# Mutations in a minibinder against a PNKP phosphatase domain

The target was a polynucleotide kinase PNKP phosphatase domain-containing protein from Alphaproteobacteria.

Target sequence: MNEELYSQMRKKMFVVFDLDGTLALTAHRAHFLDRPSKEKDWRGFYAACDKDEPCHPIIRTLLALDATGAEIEIWSGRSDEVKDKTVAWLGEHGLSHITIRTRREGDHRPDTVLKTEWLDEGRKPALVFEDRASVVAMWRARGIVCCQVAPGDF

Starting minibinder sequence: SGGDEAEIERLKEAYFQAFKDGDEEAQKKIIEAFIKLMEKMIARVKDPAKKKDLEDLLEQTKKAYAEKDYEEAYNLVYVMIQILRQN

Folding the sequences together gives this model.
């Protein structure tokens, strides 16, 4: 029996989920950014993340994939200045065991730049869930299957 | 061309500075310059499928620009640059 072949057949599928607009609904804090660029309140926007409603269909999809043995990570452009709130929110919604990657505080580069960098540094996901059109385009341009989710206020 | 690549890097640096400064008018002008540069570079693309993909992204970029969503416009420009650089 070829143990290497069986090991490859059992290899976990690597799946990546975005956080804001995908797992967590952000409409209630959009007003912090509905201002001219220099007056946008990014600190307030991030600080309100503990009040996000969960996107139940996408969280259930994540948990269903997790139950099948998929390796799952969350890759988010959210600032790590609110890491404690983010971790607490994940725990509140059954996601405390999921590895999360976040933007370093002070790193103001666009999401497509950050996520391209993370992709280049590591393991290529087999499947990604995203909401934002530019980031979806980024994944697809790199040959990665990407499911675009609705903004999800329902 | 080598001039286009130099212009890409110049515009990228200018955009990051404009974003850091919260300078919306500068962001707008830099996105305008990127759109013109992308149009020029896309016109020279010979592969029909690659060209169609780039043209679709360019239209999305122009839509984001028209909506004053300069961050999204830049995100889309970044994707187009990556595609243009693929062998």
């Amino acid at each position: 029996m070829n143990e290497e072949l069986y090991s490859q057949m059992r290899k976990k599928m690597f799946v990546v989920f975005d956080l804001d607009g995908t797992l967590a609904l952000t409409a209630h804090r959009a007003h912090f950014l509905d201002r001219p660029s220099k007056e946008k309140d990014w600190r307030g926007f991030y600080a309100a993340c503990d009040k996000d409603e969960p996107c139940h269909p996408i969280i259930r999809t994540l948990l269903a994939l997790d139950a099948t043995g998929a390796e799952i990570e969350i890759w988010s452009g959210r600032s790590d200045e609110v890491k404690d709130k983010t971790v607490a929110w994940l725990g509140e919604h059954g996601l405390s065991h999921i590895t999360i990657r976040t933007r370093r505080e002070g790193d103001h580069r666009p999401d497509t730049v950050l996520k391209t960098e993370w992709l280049d540094e590591g393991r290529k996901p087999a499947l990604v869930f995203e909401d934002r059109a530019s980031v979806v385009a980024m994944w697809r341009a790199r040959g990665i299957v990407c499911c675009q989710v609705a903004p999800g206020d329902f | 061309s080598g001039g286009d690549e130099a212009e890409i890097e110049r515009l990228k640096e200018a955009y990051f500075q404009a974003f850091k400064d919260g300078d919306e008018e500068a962001q707008k002008k830099i996105i305008e310059a990127f759109i013109k540069l992308m149009e020029k570079m896309i016109a020279r693309v010979k592969d029909p499928a690659k060209k169609k993909d780039l043209e679709d992204l360019l239209e999305q970029t122009k839509k984001a620009y028209a909506e004053k969503d300069y961050e999204e416009a830049y995100n889309l420009v970044y994707v187009m640059i990556q595609i243009l650089r693929q062998n």

All structures and binding effects described here were predicted by computation, not measured in experiments.

## Design 1: Y78L

With Y78L, the predicted interface was likely worse than that of the starting design, the initial baseline. On binder helix 4, Y78 had rested against target T112, V113 and T116. Leucine may have been too short to span that surface, but the mutant could not be placed reliably. The mutation was dropped.

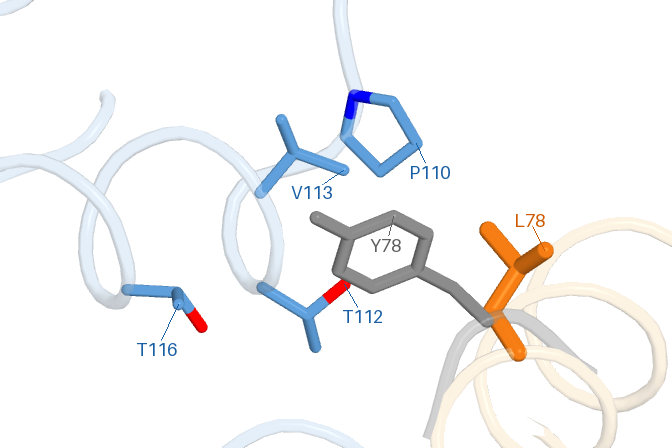
Y78L beside target P110, T112, V113 and T116, with the old side chain gray, the new one orange and target residues blue. Here and below, any dashes link polar atoms that lie close in one sampled model; the text goes by what most predictions agree on, which may be fewer bonds.

## Design 2: N75F

Following N75F, the binder was predicted to bind far less tightly than the baseline. N75, on helix 4, had touched target S134 and hydrogen-bonded to both the side chain and backbone of target T112. No dependable arrangement emerged for the mutant, suggesting that this polar site had no room for a phenyl ring. N75 stayed.

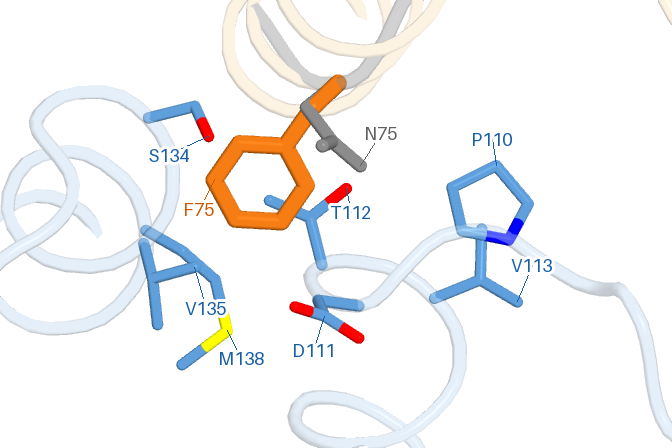
N75F laid onto the earlier design's pose, near target residues including T112, S134 and M138.

## Design 3: N75G

Compared with the baseline, N75G showed little change in predicted affinity. Glycine kept only the hydrogen bond from its backbone to target T112. The binder shifted, bringing its D53 against target A141 and its L57 against target A137 and A141, while its E72, Y74 and Y78 gave up contacts. The gains may have offset the losses. The mutation was not kept.

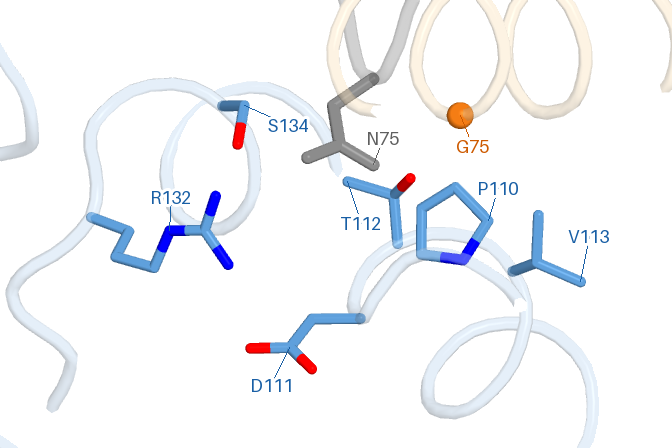
N75G near target residues including D111, T112 and S134.

## Design 4: F19K and E72T

The modelled interface with F19K and E72T was likely poorer than the baseline's. F19, on helix 1, had leaned on target H108. E72, on helix 4, had made a salt bridge to target R132 and hydrogen bonds to target S134. Threonine cannot supply that negative charge, but the mutant's placement was uncertain and neither mutation could be blamed alone. Both were dropped.

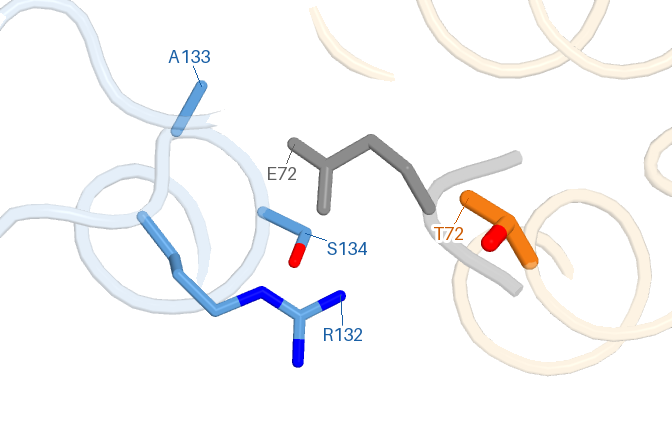
E72T beside target R132, A133 and S134.

## Design 5: E72L and Y78S

After E72L and Y78S, the binder was expected to bind about as tightly as the baseline. It docked differently, however: L72 lay against target R60 instead of R132 and S134, and S78 had no lasting partner. The tie therefore compared different binding modes and did not show that E72 or Y78 was dispensable at the original site. Neither mutation was retained.

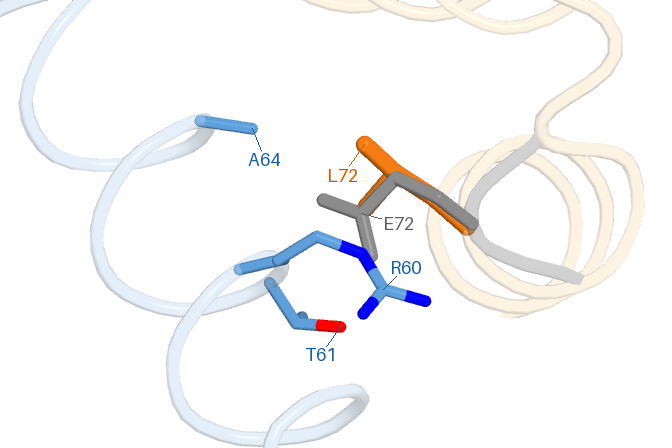
E72L with the old binder laid onto the new pose, near target R60, T61 and A64.

## Design 6: Y74F

The binder carrying Y74F showed a large gain in predicted affinity over the baseline. Y74, on helix 4, had contacted target P110. F74 reached both P110 and V113, and binder F16 also gained contact with target V113. Removing the hydroxyl probably let the ring settle onto this nonpolar patch without burying a polar group. This design became the baseline.

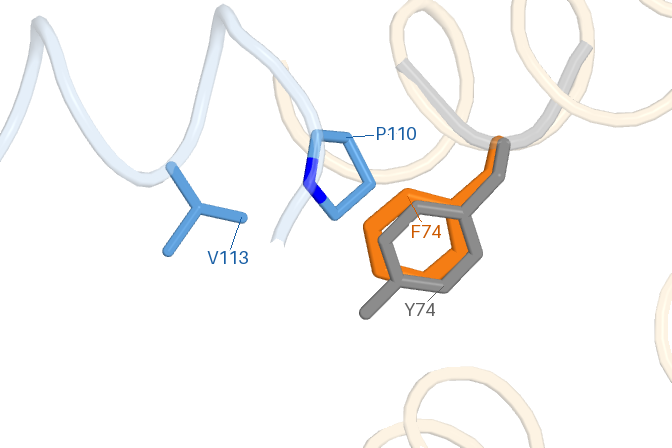
Y74F beside target P110 and V113.

## Design 7: L76F

Adding L76F gave a computed interface that was likely better than the baseline's. On helix 4, leucine had touched only target S134, whereas phenylalanine also covered A133. Elsewhere, binder Q82 gained a hydrogen bond to target T116. The broader ring plausibly helped by covering more of these small surface residues. L76F was carried forward.

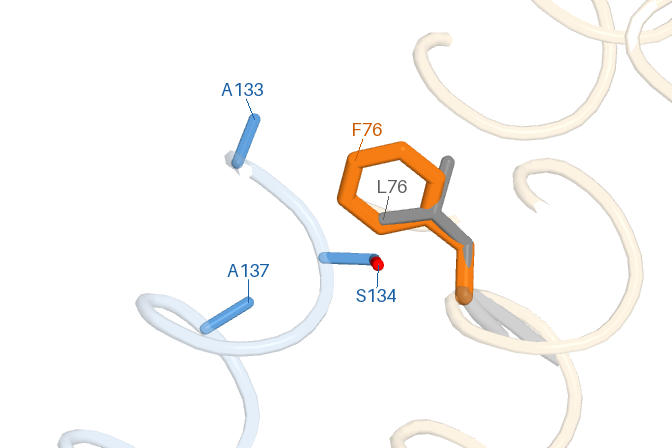
L76F beside target A133, S134 and A137.

## Design 8: F19L

Following F19L, binding was predicted to be tighter than in the baseline. There, F19 on helix 1 had lain against target W42 and H108. Leucine kept H108 and exchanged W42 for P110. A smaller hydrophobic side chain may have fitted this target loop better, joining binder F16 and F74 around the proline. F19L entered the baseline.

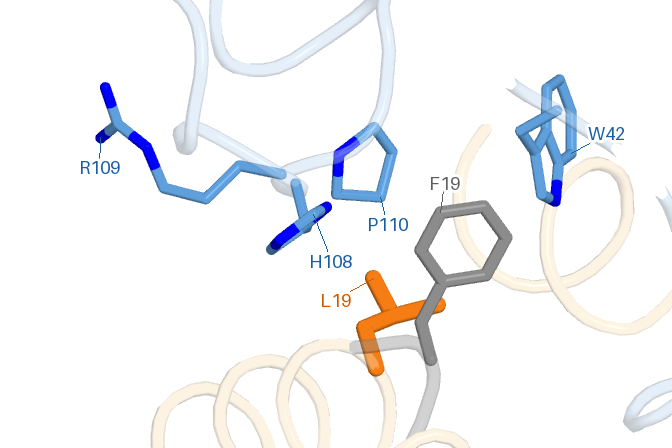
F19L beside target W42, H108, R109 and P110.

## Design 9: Y15F and Q82I

Relative to the baseline, Y15F with Q82I showed a gain in predicted affinity. Position 15, on helix 1, only grazed target P110 with either ring. On helix 4, Q82 had hydrogen-bonded to target T116 and R142, while I82 packed against R142. Binder K20 gained contact with target H108, and binder E72 and N75 each lost a hydrogen bond to target S134.

Nonpolar packing may have outweighed the lost bonds, but neither mutation was tested alone. Both were carried forward.

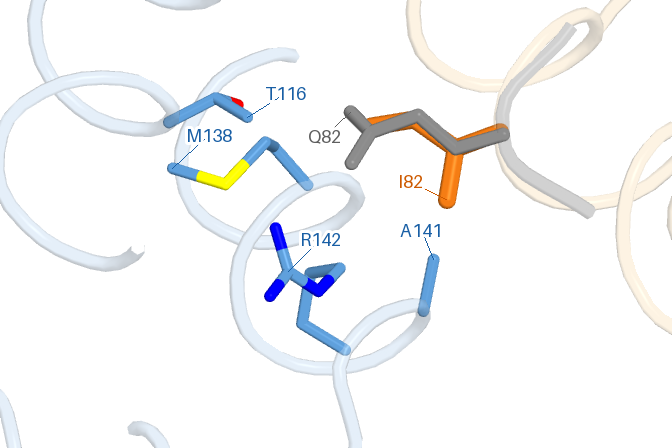
Q82I beside target T116, M138, A141 and R142.

## Design 10: F74I

The predicted interface for F74I was likely far worse than the baseline's. Isoleucine still touched target P110 but no longer reached V113. Binder L19 and E71 lost contact with target P110, and E71 approached the like-charged target D111, although binder E72 gained contacts. A flat ring seemed to seat helix 4 better than a branched side chain did. F74 stayed.

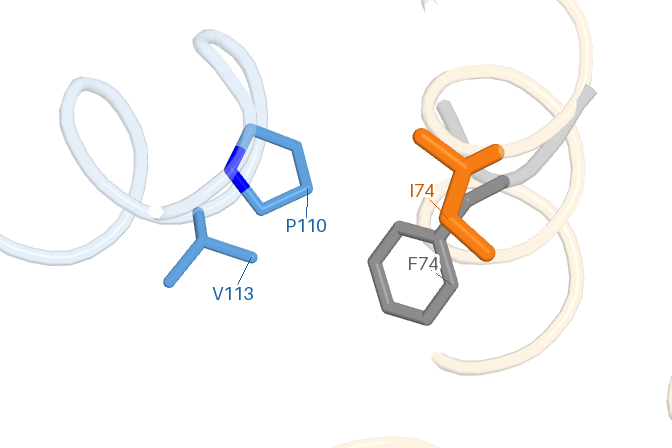
F74I beside target P110 and V113.

## Design 11: E24D

After E24D, the binder was expected to hold the target about as tightly as the baseline did. E24, on helix 2, had touched target S37, and the shorter aspartate kept that contact while adding a hydrogen bond to it. Such a bond may bring little when water can satisfy the same groups. The baseline was unchanged.

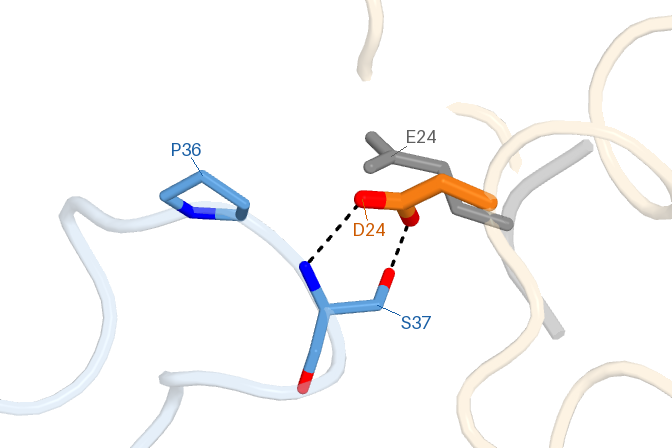
E24D beside target P36 and S37.

## Design 12: V79I

Against the baseline, V79I showed a large loss of predicted affinity. V79, on helix 4, had fitted against target A137 and M138. Isoleucine also reached S134, but binder N75 lost its hydrogen bond to the target T112 backbone, and binder F76 lost target A133. The extra carbon probably acted as a wedge in an already snug site. The mutation was discarded.

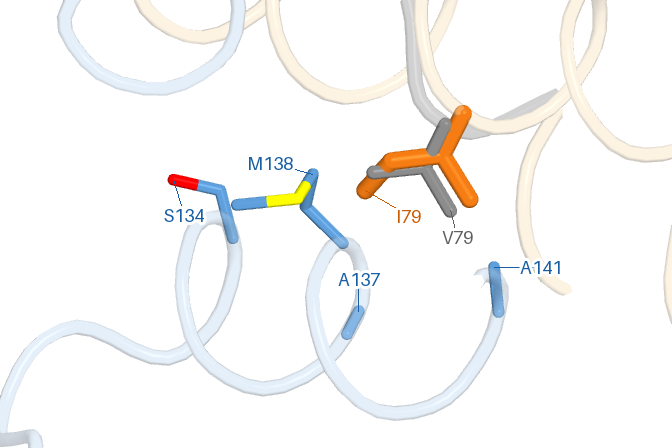
V79I beside target S134, A137, M138 and A141.

## Design 13: Q86S

With Q86S, the modelled interface was likely on a par with the baseline's. Q86, in the binder's terminal loop, had hydrogen-bonded to the backbone of target A141. Serine made no persistent contact, while binder I82 gained one with A141. Either the bond mattered little or the new packing compensated. Q86 remained.

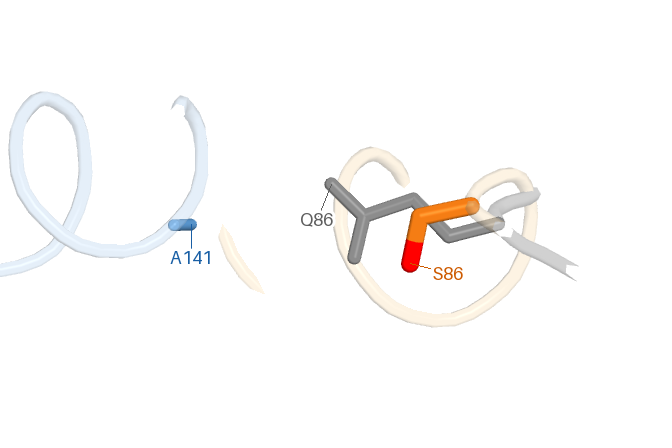
Q86S beside target A141.

## Design 14: E24Y

Following E24Y, predicted binding was about as tight as the baseline's. Where glutamate had simply touched target S37, tyrosine also hydrogen-bonded to its backbone and reached target K38. The added contacts brought no evident benefit, consistent with a peripheral role for this helix 2 position. The mutation was not kept.

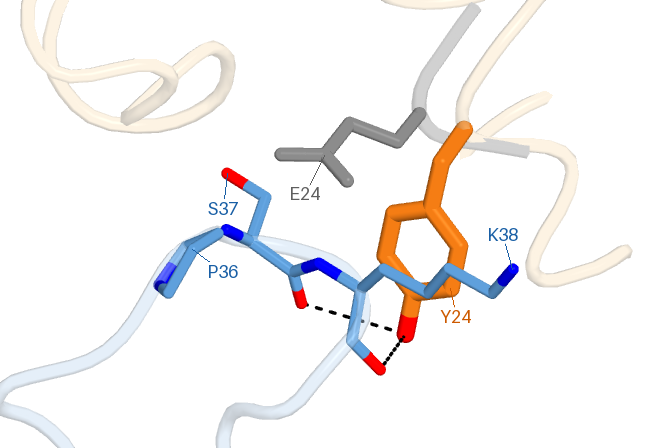
E24Y beside target P36, S37 and K38.

## Design 15: K20R and F76Y

The binder carrying K20R and F76Y showed essentially the baseline's predicted affinity. On helix 1, arginine preserved lysine's positive charge and its contact with target H108. On helix 4, Y76 kept target S134 but lost A133. Both conservative mutations may have been tolerated, though opposing effects could have cancelled. Neither was carried forward.

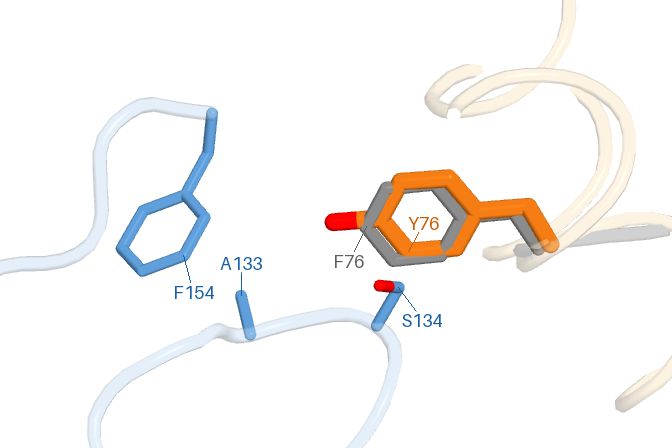
F76Y beside target A133, S134 and F154.

## Design 16: E71L

The computed interface for E71L was likely much poorer than the baseline's. E71, on helix 4, had rested on target P110, whereas L71 met target R10 in a shifted complex. Glutamate may have helped maintain the original placement, but its modest contact did not explain so large an effect. E71 stayed.

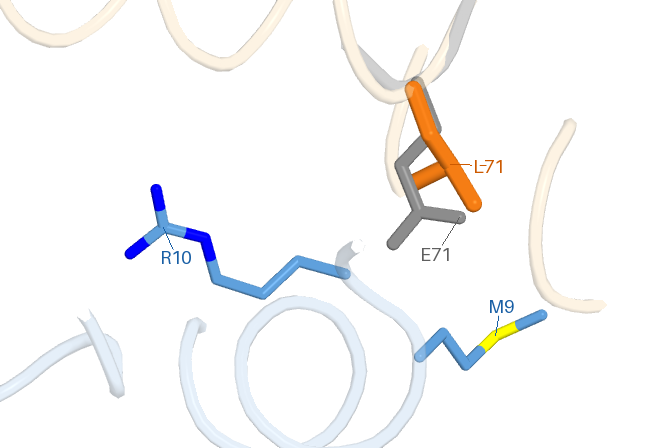
E71L with the old binder laid onto the new pose, near target M9 and R10.

## Design 17: E72L

After E72L alone, the binder was predicted to bind much less tightly than the baseline. The salt bridge to target R132 and hydrogen bond to target S134 disappeared, and the binder docked differently, leaving L72 without a stable partner. E72L had also accompanied a new binding mode in design 5, though with Y78S, in a weaker background and at no predicted cost. E72 probably helped orient the binder, and it was retained.

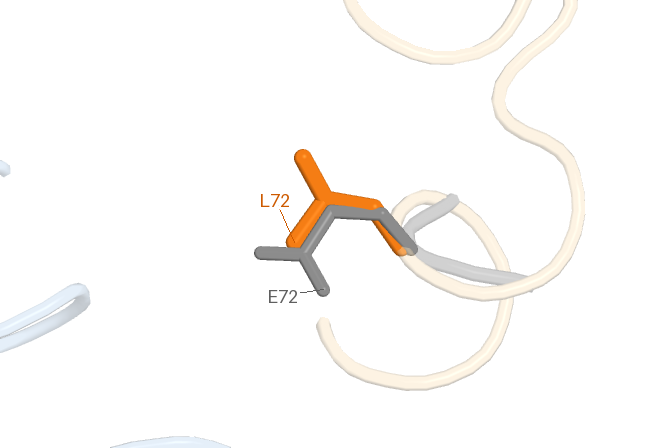
E72L with the old binder laid onto the new pose and no target residue near enough to draw.

## Design 18: E24N

Compared with the baseline, E24N showed no appreciable change in predicted affinity. Asparagine gave up the contact with target S37 and only brushed target E39. Together with the aspartate and tyrosine variants, this suggested that neither charge nor size mattered much at position 24. The baseline stood.

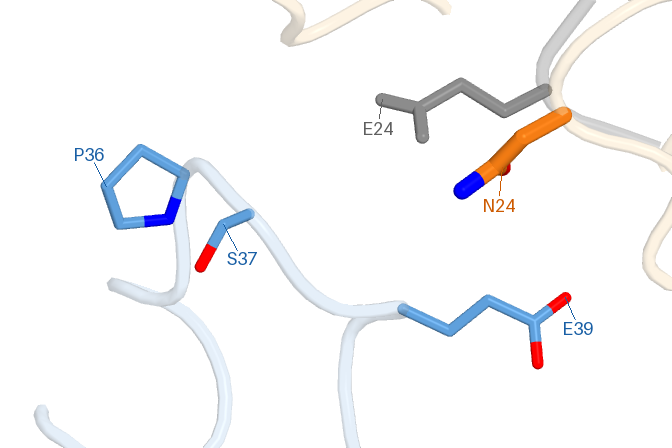
E24N beside target P36, S37 and E39.

## The final design: Y15F, F19L, Y74F, L76F and Q82I

Design 9 was the best overall, with a confidently modelled interface and far better predicted binding than the starting design.

Final sequence: SGGDEAEIERLKEAFFQALKDGDEEAQKKIIEAFIKLMEKMIARVKDPAKKKDLEDLLEQTKKAYAEKDYEEAFNFVYVMIIILRQN

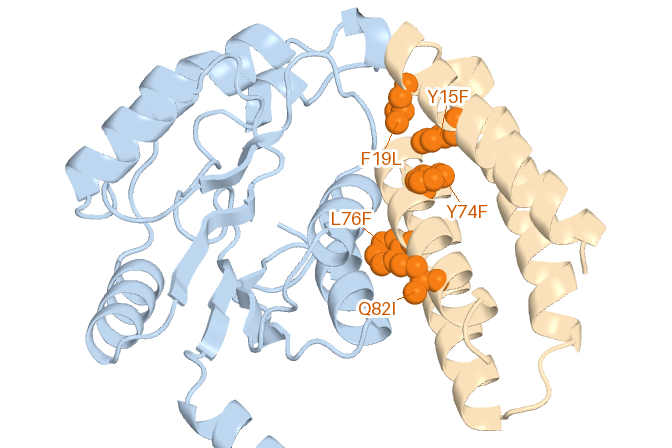
The final complex, with the target pale blue, the binder pale orange and side chains that differ from the start as orange spheres.

## What this target wanted from a binder

The predictions favored hydrophobic cover over target H108, P110 and V113, supplied by F16 and L19 on binder helix 1 and F74 on helix 4. Position 74 was especially selective: phenylalanine far outperformed both tyrosine and isoleucine.

Further along helix 4, they favored phenylalanine at 76 over target A133 and S134, tyrosine at 78 across target T112, V113 and T116, and a compact valine at 79 against target A137 and M138. Isoleucine at 82, against target R142, was supported only in combination with Y15F.

Among the polar residues, the predictions favored keeping binder E71 beside target P110, and binder E72 paired with target R132. Binder N75 suited target T112, although glycine was tolerated with a shifted pose. Positions 24 and 86 were insensitive to the mutations tried.

The changes to avoid, by these predictions, were extra bulk at 75 or 79, aliphatic replacements for the rings at 74 or 78, and leucine in place of the glutamate at 71 or 72.